Biochemist: Which surface does this nanobody cover on its target, a GNAT family acetyltransferase from Ferrithrix thermotolerans?

The target is MKVCPSCVGCENESQADLIEEFNPEFPPEFLPDLRREMRLELLRSRGGPELLEEIEHRNSTGTLSDGLFGFYWAYHMVPVGFVVGEFVKAGASCVVSELFVSEKYRRLGGGGDLLQAVIDLATAKGCKALEVSVLPGDRASKSIMESYGLKARAIVMQLLLS

The starting nanobody, numbered sequentially along its chain, is QVQLQESGGGLVQPGGSLRLSCAASGDTSDIIVSGWYRQSPGKQRELVATIPDDPSIYHVYSVKGRFTISRENAKNAWYLQMNSLKPEDTGVYYCHAALRDGSESWGQGTQVTVSS

This is the structural model for those sequences.
Amino acid sequence: MKVCPSCVGCENESQADLIEEFNPEFPPEFLPDLRREMRLELLRSRGGPELLEEIEHRNSTGTLSDGLFGFYWAYHMVPVGFVVGEFVKAGASCVVSELFVSEKYRRLGGGGDLLQAVIDLATAKGCKALEVSVLPGDRASKSIMESYGLKARAIVMQLLLS
Amino acid sequence: QVQLQESGGGLVQPGGSLRLSCAASGDTSDIIVSGWYRQSPGKQRELVATIPDDPSIYHVYSVKGRFTISRENAKNAWYLQMNSLKPEDTGVYYCHAALRDGSESWGQGTQVTVSS
């Protein structure tokens, strides 16, 4: 959903969200602050440090790819959420590496809107599949994903050998 | 519930400055975005500036570089500094708050008139 900058909210109308695409190689100036909040939250979450390591690894290998994309969500023009993903397998699959909404701004629909923007882009590109990783205990994210038609296909089991 | 009260509007010559103030009362801890809107003659209400109620988020929005929003948390107040005013800035300015539950609160509006 787009917000018209010159025509925002008549009396009694709810403010519309703003979703904007960005190139992750040239991110908006506010993105590092949102990533810092996401990193801090993941580091204190069960399973989060491992997911963060996967995100950082993927970003280091994917930052040289023409298939990177991003969207941010602004609530009343305050950017408080984002998603970053990549087209892989020669464009057959889309993988979301980061999907984050600042804690105070959750439950306002922004996470779902970001996910819908990715779905729309991946559909327009002819992708066969869209993949997002969700922490095992994150029922809120899982519920949102399922409401958009995503289904859990596998559980990754890990034993650290060091 | 949050109540908002604007002050600081008035008549000013082109090139002049005004500082609008918004005082919030009630459940002010529920505010997550503070802002200012305006309605110019013959136009719909438009967003002028917003500032998050989260000190770890430094990004603020302003429609004009001549307008600066700021927040004073100790007073539950925020401000719009308007410099180098032009006749096109004439309109009614409303303070606005978005709350944690998705609801919004509005002030009654304050008139700003920029006239040569």

Structural biologist: It covers a strand and turn from the target's Y75 to P79, the loop carrying K104 and Y105, and helical F30. All structures and outcomes here are computed, not measured.

Biochemist: Is the interaction likely to be reinforced by the binder edit I32M, in CDR1?

Structural biologist: No, likely badly undermined. I32 rests against the target's Y75 and Y105, its backbone hydrogen-bonding to Y105. The mutant has no reliable placement, perhaps because flexible methionine fits those rings less well than branched isoleucine.

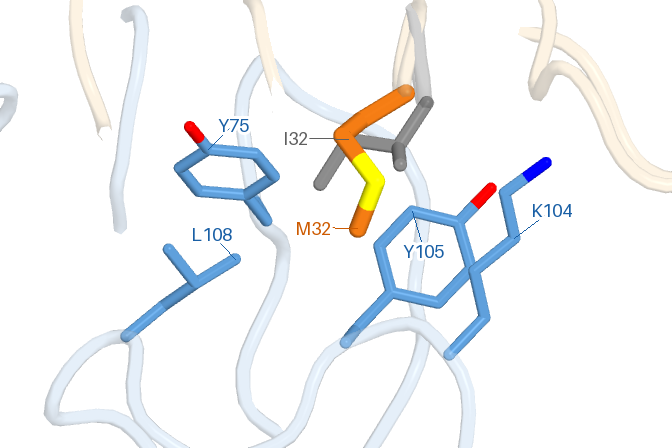
I32M near the target's Y75 and Y105, with the old side chain gray, the new one orange and target residues blue. Here and below, any dashes link polar atoms that lie close in one sampled model; the text follows the consensus of the predictions, so the two can differ.

Biochemist: Your verdict on P52I, in CDR2?

Structural biologist: Predicted to be strongly detrimental. P52 lies against the target's V78, and with isoleucine no dependable complex emerges. Extra bulk or a changed loop shape could be responsible.

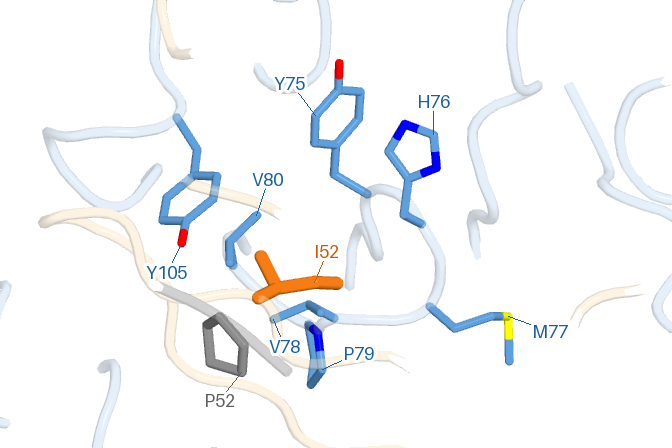
P52I overlaid on the earlier pose, near the target's V78 and Y105.

Biochemist: How should A98V with D101G, both in CDR3, affect complex formation?

Structural biologist: It is predicted to be favoured, and both edits carry forward. Valine keeps alanine's contacts with the target's Y75 and H76, while position 101 still only grazes L108. Binder R100 gains a salt bridge to target E103, and binder Y58 a backbone hydrogen bond to target D33, though binder I32, V33 and H96 lose some packing. Neither edit can be credited alone.

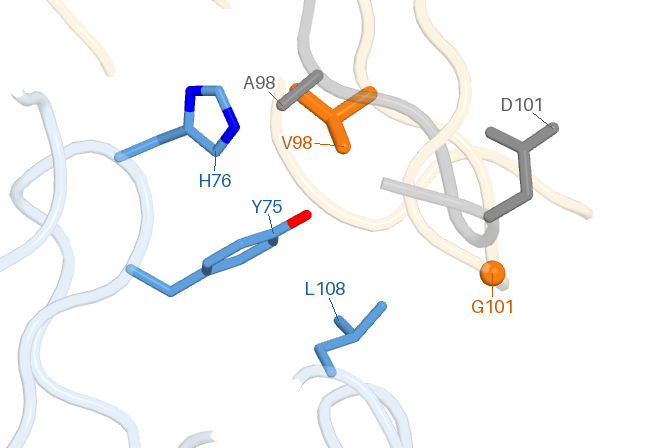
A98V and D101G with the target's Y75, H76 and L108.

Biochemist: Would D54G with S56G, in CDR2, hurt how this binder sticks?

Structural biologist: Yes, it's predicted to hurt badly compared with the best design so far. D54 sits near the target's like-charged E37, and S56 skims D33 and R36. The mutant's position becomes uncertain; the glycines may loosen the loop too much.

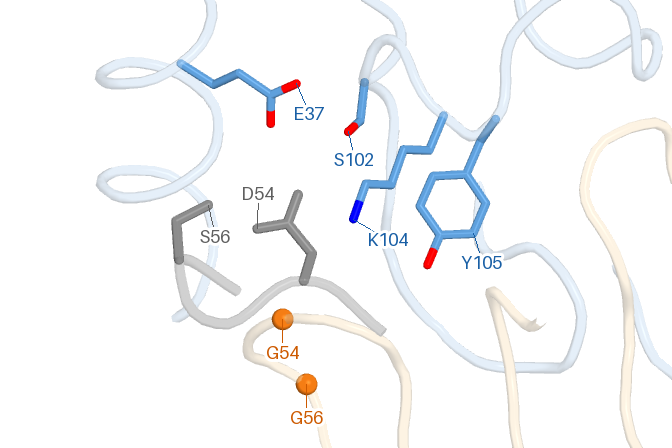
D54G and S56G near the target's E37 and K104.

Biochemist: Is D53M, also in CDR2, likely to reinforce the interaction?

Structural biologist: No, likely left as is, so D53 stays. Methionine gives up a salt bridge to the target's K104 and backbone hydrogen bonds to K104 and Y105, merely brushing Y105. Binder Y58 also loses its hydrogen bond, but binder V33 regains contact with target V78, which may compensate.

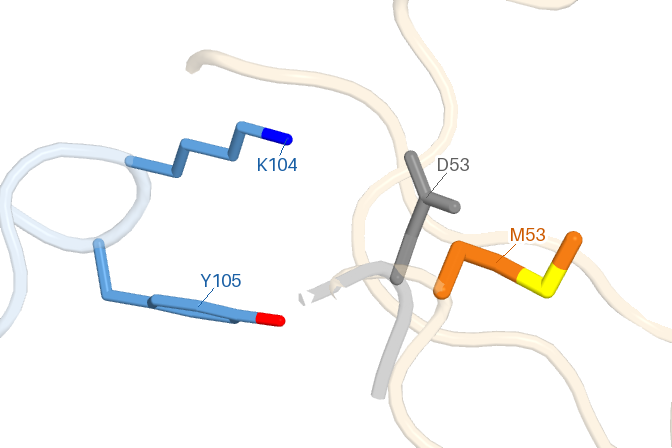
D53M beside the target's K104 and Y105.

Biochemist: And the verdict on I32T?

Structural biologist: Predicted to be very detrimental. Isoleucine's packing and backbone bond with the target's Y105 give way to an unresolved binding mode. Threonine is branched but smaller and polar, so, taken with methionine, both shape and hydrophobicity seem to matter.

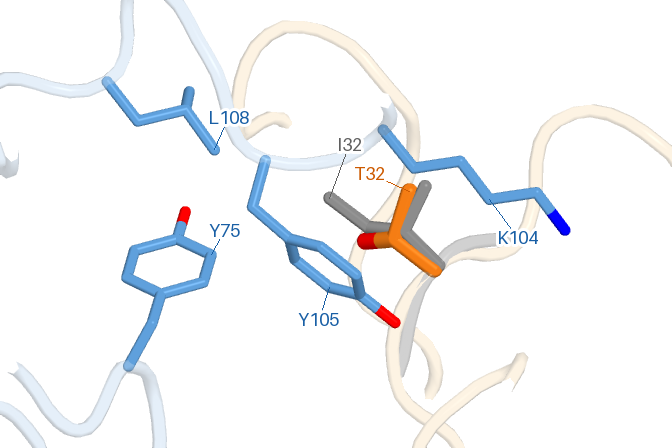
I32T overlaid on the earlier pose, near the target's Y75 and Y105.

Biochemist: What do you predict for complex formation with D54H?

Structural biologist: It should be favoured, making this the best design so far. Histidine hydrogen-bonds to the target's E37 and leans on K104. A likely repulsion between acids becomes an attraction.

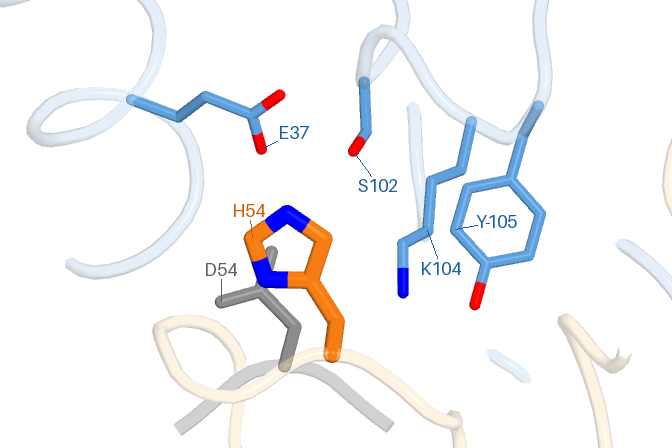
D54H with the target's E37, S102 and K104.

Biochemist: Would I57Y in CDR2, together with V98I, hurt?

Structural biologist: Yes, severely, by prediction. I57 lightly touches the target's D33, L34 and neighbours, while V98 sits against Y75 and H76. The mutant finds no convincing orientation. Either larger side chain might crowd its site.

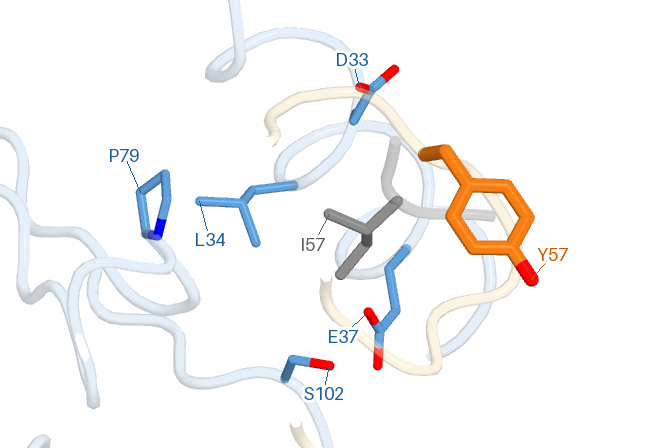
I57Y overlaid on the earlier pose, near the target's D33, L34 and E37.

Biochemist: Is P52T likely to strengthen the interaction?

Structural biologist: No, likely much weakened. Proline's contact with the target's V78 is replaced by no trustworthy arrangement. In this sequence, CDR2 may depend on proline's rigidity.

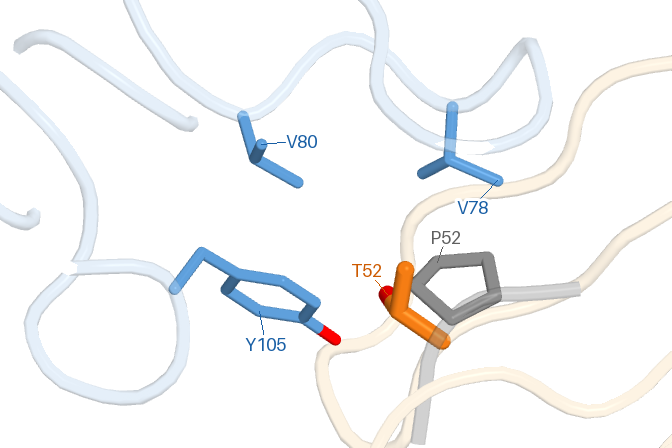
P52T near the target's V78 and Y105.

Biochemist: Verdict on G101T?

Structural biologist: Predicted neutral, so glycine stays. Either residue only grazes the target's L108, suggesting a tolerant edge position, although binder I32 loses contact with target K104.

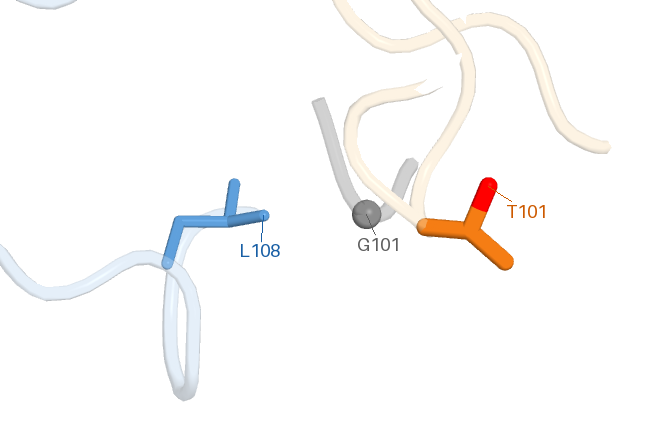
G101T beside the target's L108.

Biochemist: What is the outlook for complex formation with P52T plus Y58N, in CDR2?

Structural biologist: Predicted to be favoured, and both edits are kept. T52 takes over proline's contact with the target's V78, and N58, like tyrosine, only skims D33. Binder H59 now hydrogen-bonds to target D33 and touches L34, while binder V33 meets target Y75. Since P52T alone fares badly, Y58N apparently changes what the loop accepts, though its own contacts don't show how.

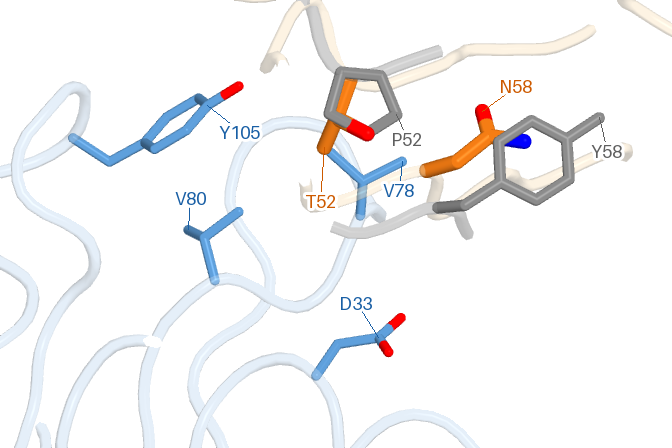
P52T and Y58N with the target's D33, V78 and Y105.

Biochemist: Would H54F hurt binding?

Structural biologist: Yes, it's predicted to hurt a lot. H54 now hydrogen-bonds to the target's E37 and S102 and rests on K104. Phenylalanine cannot make those bonds, which may be why the model cannot place this mutant reliably.

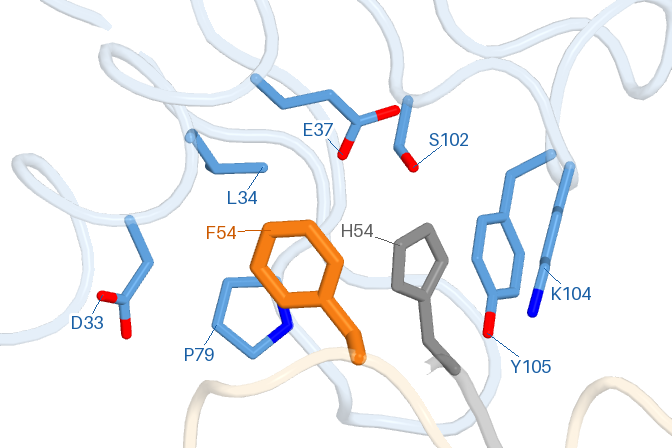
H54F near the target's E37, S102 and K104.

Biochemist: Is the interaction likely to be reinforced by G102V, in CDR3?

Structural biologist: No, likely greatly undermined. Binder G102 lies just within reach of the target's Y75 and L108. With valine the binder docks differently, putting that residue against target E37. The original arrangement may lack room for a side chain.

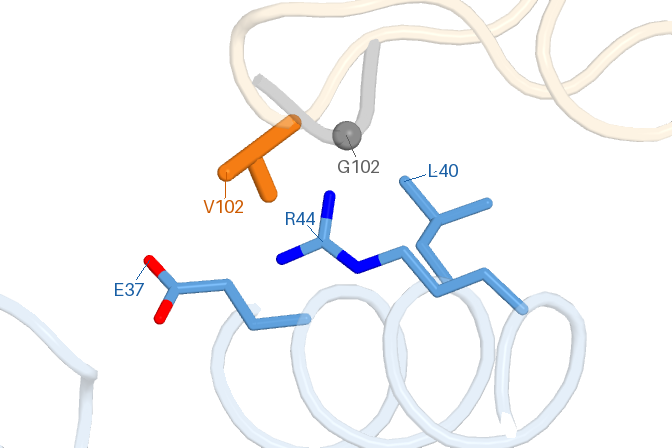
G102V with the old binder overlaid on the new pose, near the target's E37, L40 and R44.

Biochemist: Your verdict on I57F?

Structural biologist: Predicted beneficial, giving the best design so far. Where isoleucine only brushes the target's helix, phenylalanine settles against D33 and L34, its broad ring apparently bridging the gap. Binder T52 also gains contact with target Y105, and binder D53 forms a salt bridge to K104. The earlier tyrosine came with V98I in a different background, so its hydroxyl cannot simply be blamed.

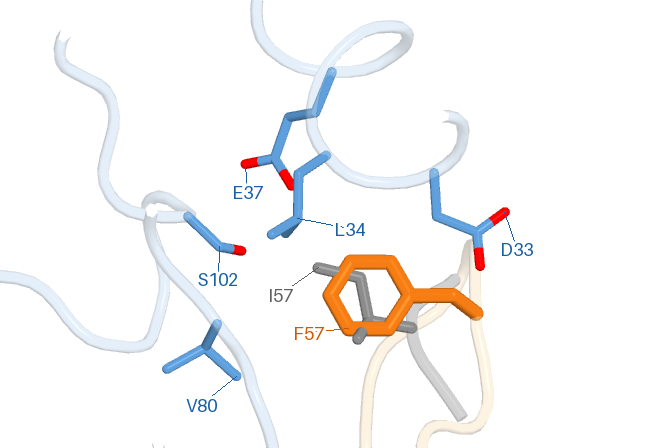
I57F with the target's D33, L34 and E37.

Biochemist: How should T52Q affect complex formation?

Structural biologist: It is predicted to be strongly disfavoured. Glutamine keeps the target's V78 but loses Y105. Binder H54 lets go of target S102 and K104, and binder V33 of target Y75. The longer side chain may displace the loop.

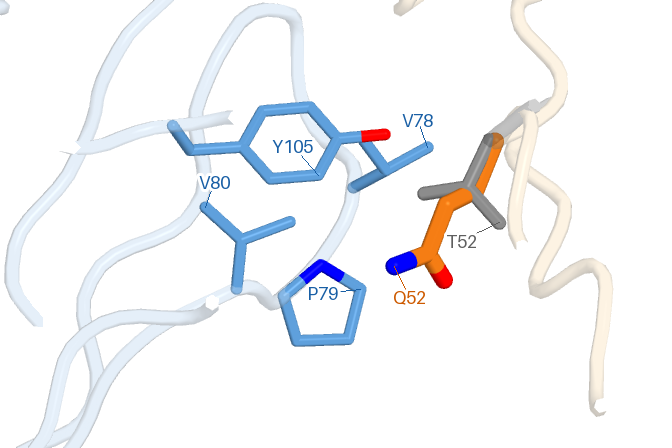
T52Q beside the target's V78 and Y105.

Biochemist: Would T50I in CDR2, with R100V in CDR3, hurt?

Structural biologist: Yes, the predicted loss is large. T50 touches the target's H76 and hydrogen-bonds to its backbone; R100 pairs with E103 and lies along K104. Hydrophobic replacements can make neither polar link, and no credible complex results. Their shares of the loss are unknown.

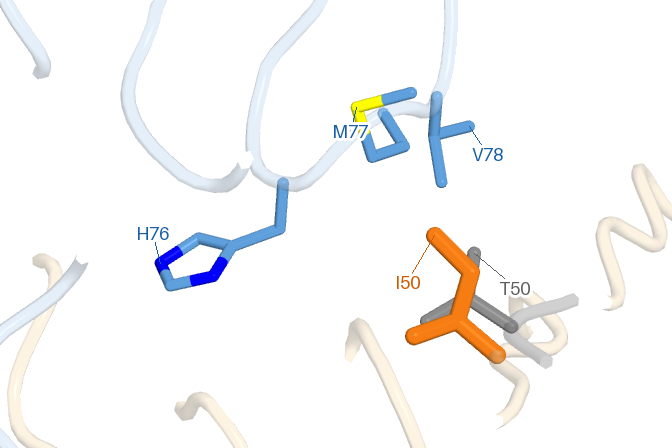
T50I near the target's H76, M77 and V78.

Biochemist: Is F57G likely to reinforce the interaction?

Structural biologist: No, likely sharply undermined. Without the ring, packing on the target's D33 and L34 disappears, and binder H54 loses target K104. Phenylalanine may therefore also steady the loop.

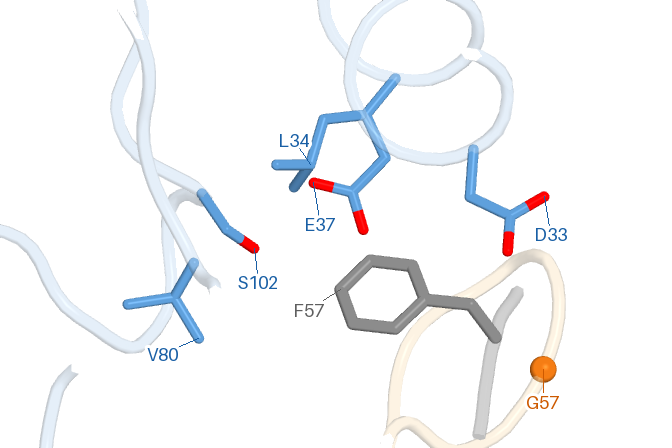
F57G near the target's D33 and L34.

Biochemist: Verdict on G102W?

Structural biologist: Predicted to be highly detrimental. Glycine's faint contact with the target's Y75 and L108 gives way to no well-defined complex. As with valine, space or backbone freedom may be limiting.

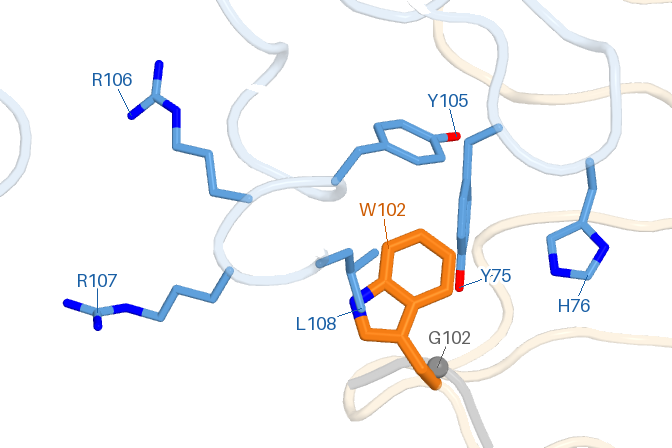
G102W overlaid on the earlier pose, near the target's Y75 and L108.

Biochemist: Which design comes out best overall?

Structural biologist: The one carrying P52T, D54H, I57F, Y58N, A98V and D101G. It is predicted to bind far better than the start, with a confidently modelled interface.

Its sequence is QVQLQESGGGLVQPGGSLRLSCAASGDTSDIIVSGWYRQSPGKQRELVATITDHPSFNHVYSVKGRFTISRENAKNAWYLQMNSLKPEDTGVYYCHAVLRGGSESWGQGTQVTVSS

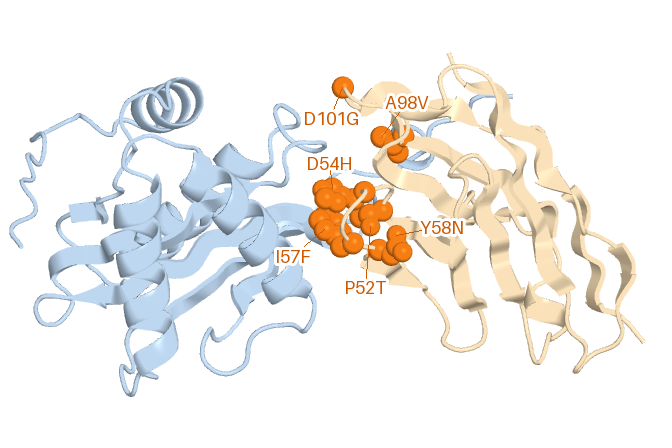
The final complex, with the target pale blue, the binder pale orange and side chains that differ from the start as orange spheres.

Biochemist: So what does this target want from a binder?

Structural biologist: The predictions favour snug hydrophobic contacts on its strand and loops: binder I32 on target Y105, V33 and V98 on Y75, and L47 and Y61 on M77. Against the target's V78 they favour a compact residue at binder position 52, either proline or threonine accompanied by N58. Its helix suits binder F57 and H59, over D33 and L34.

Polar partners complete the site, with binder H54 facing target E37 and S102, T50 bonding to the H76 backbone, and R100 pairing with E103, although the last two are only changed together. Binder positions 53 and 101 look more forgiving. The predictions argue against methionine or threonine at binder position 32, longer side chains at 52, an acid or a nonpolar ring at 54, glycine at 57, and added bulk at 102.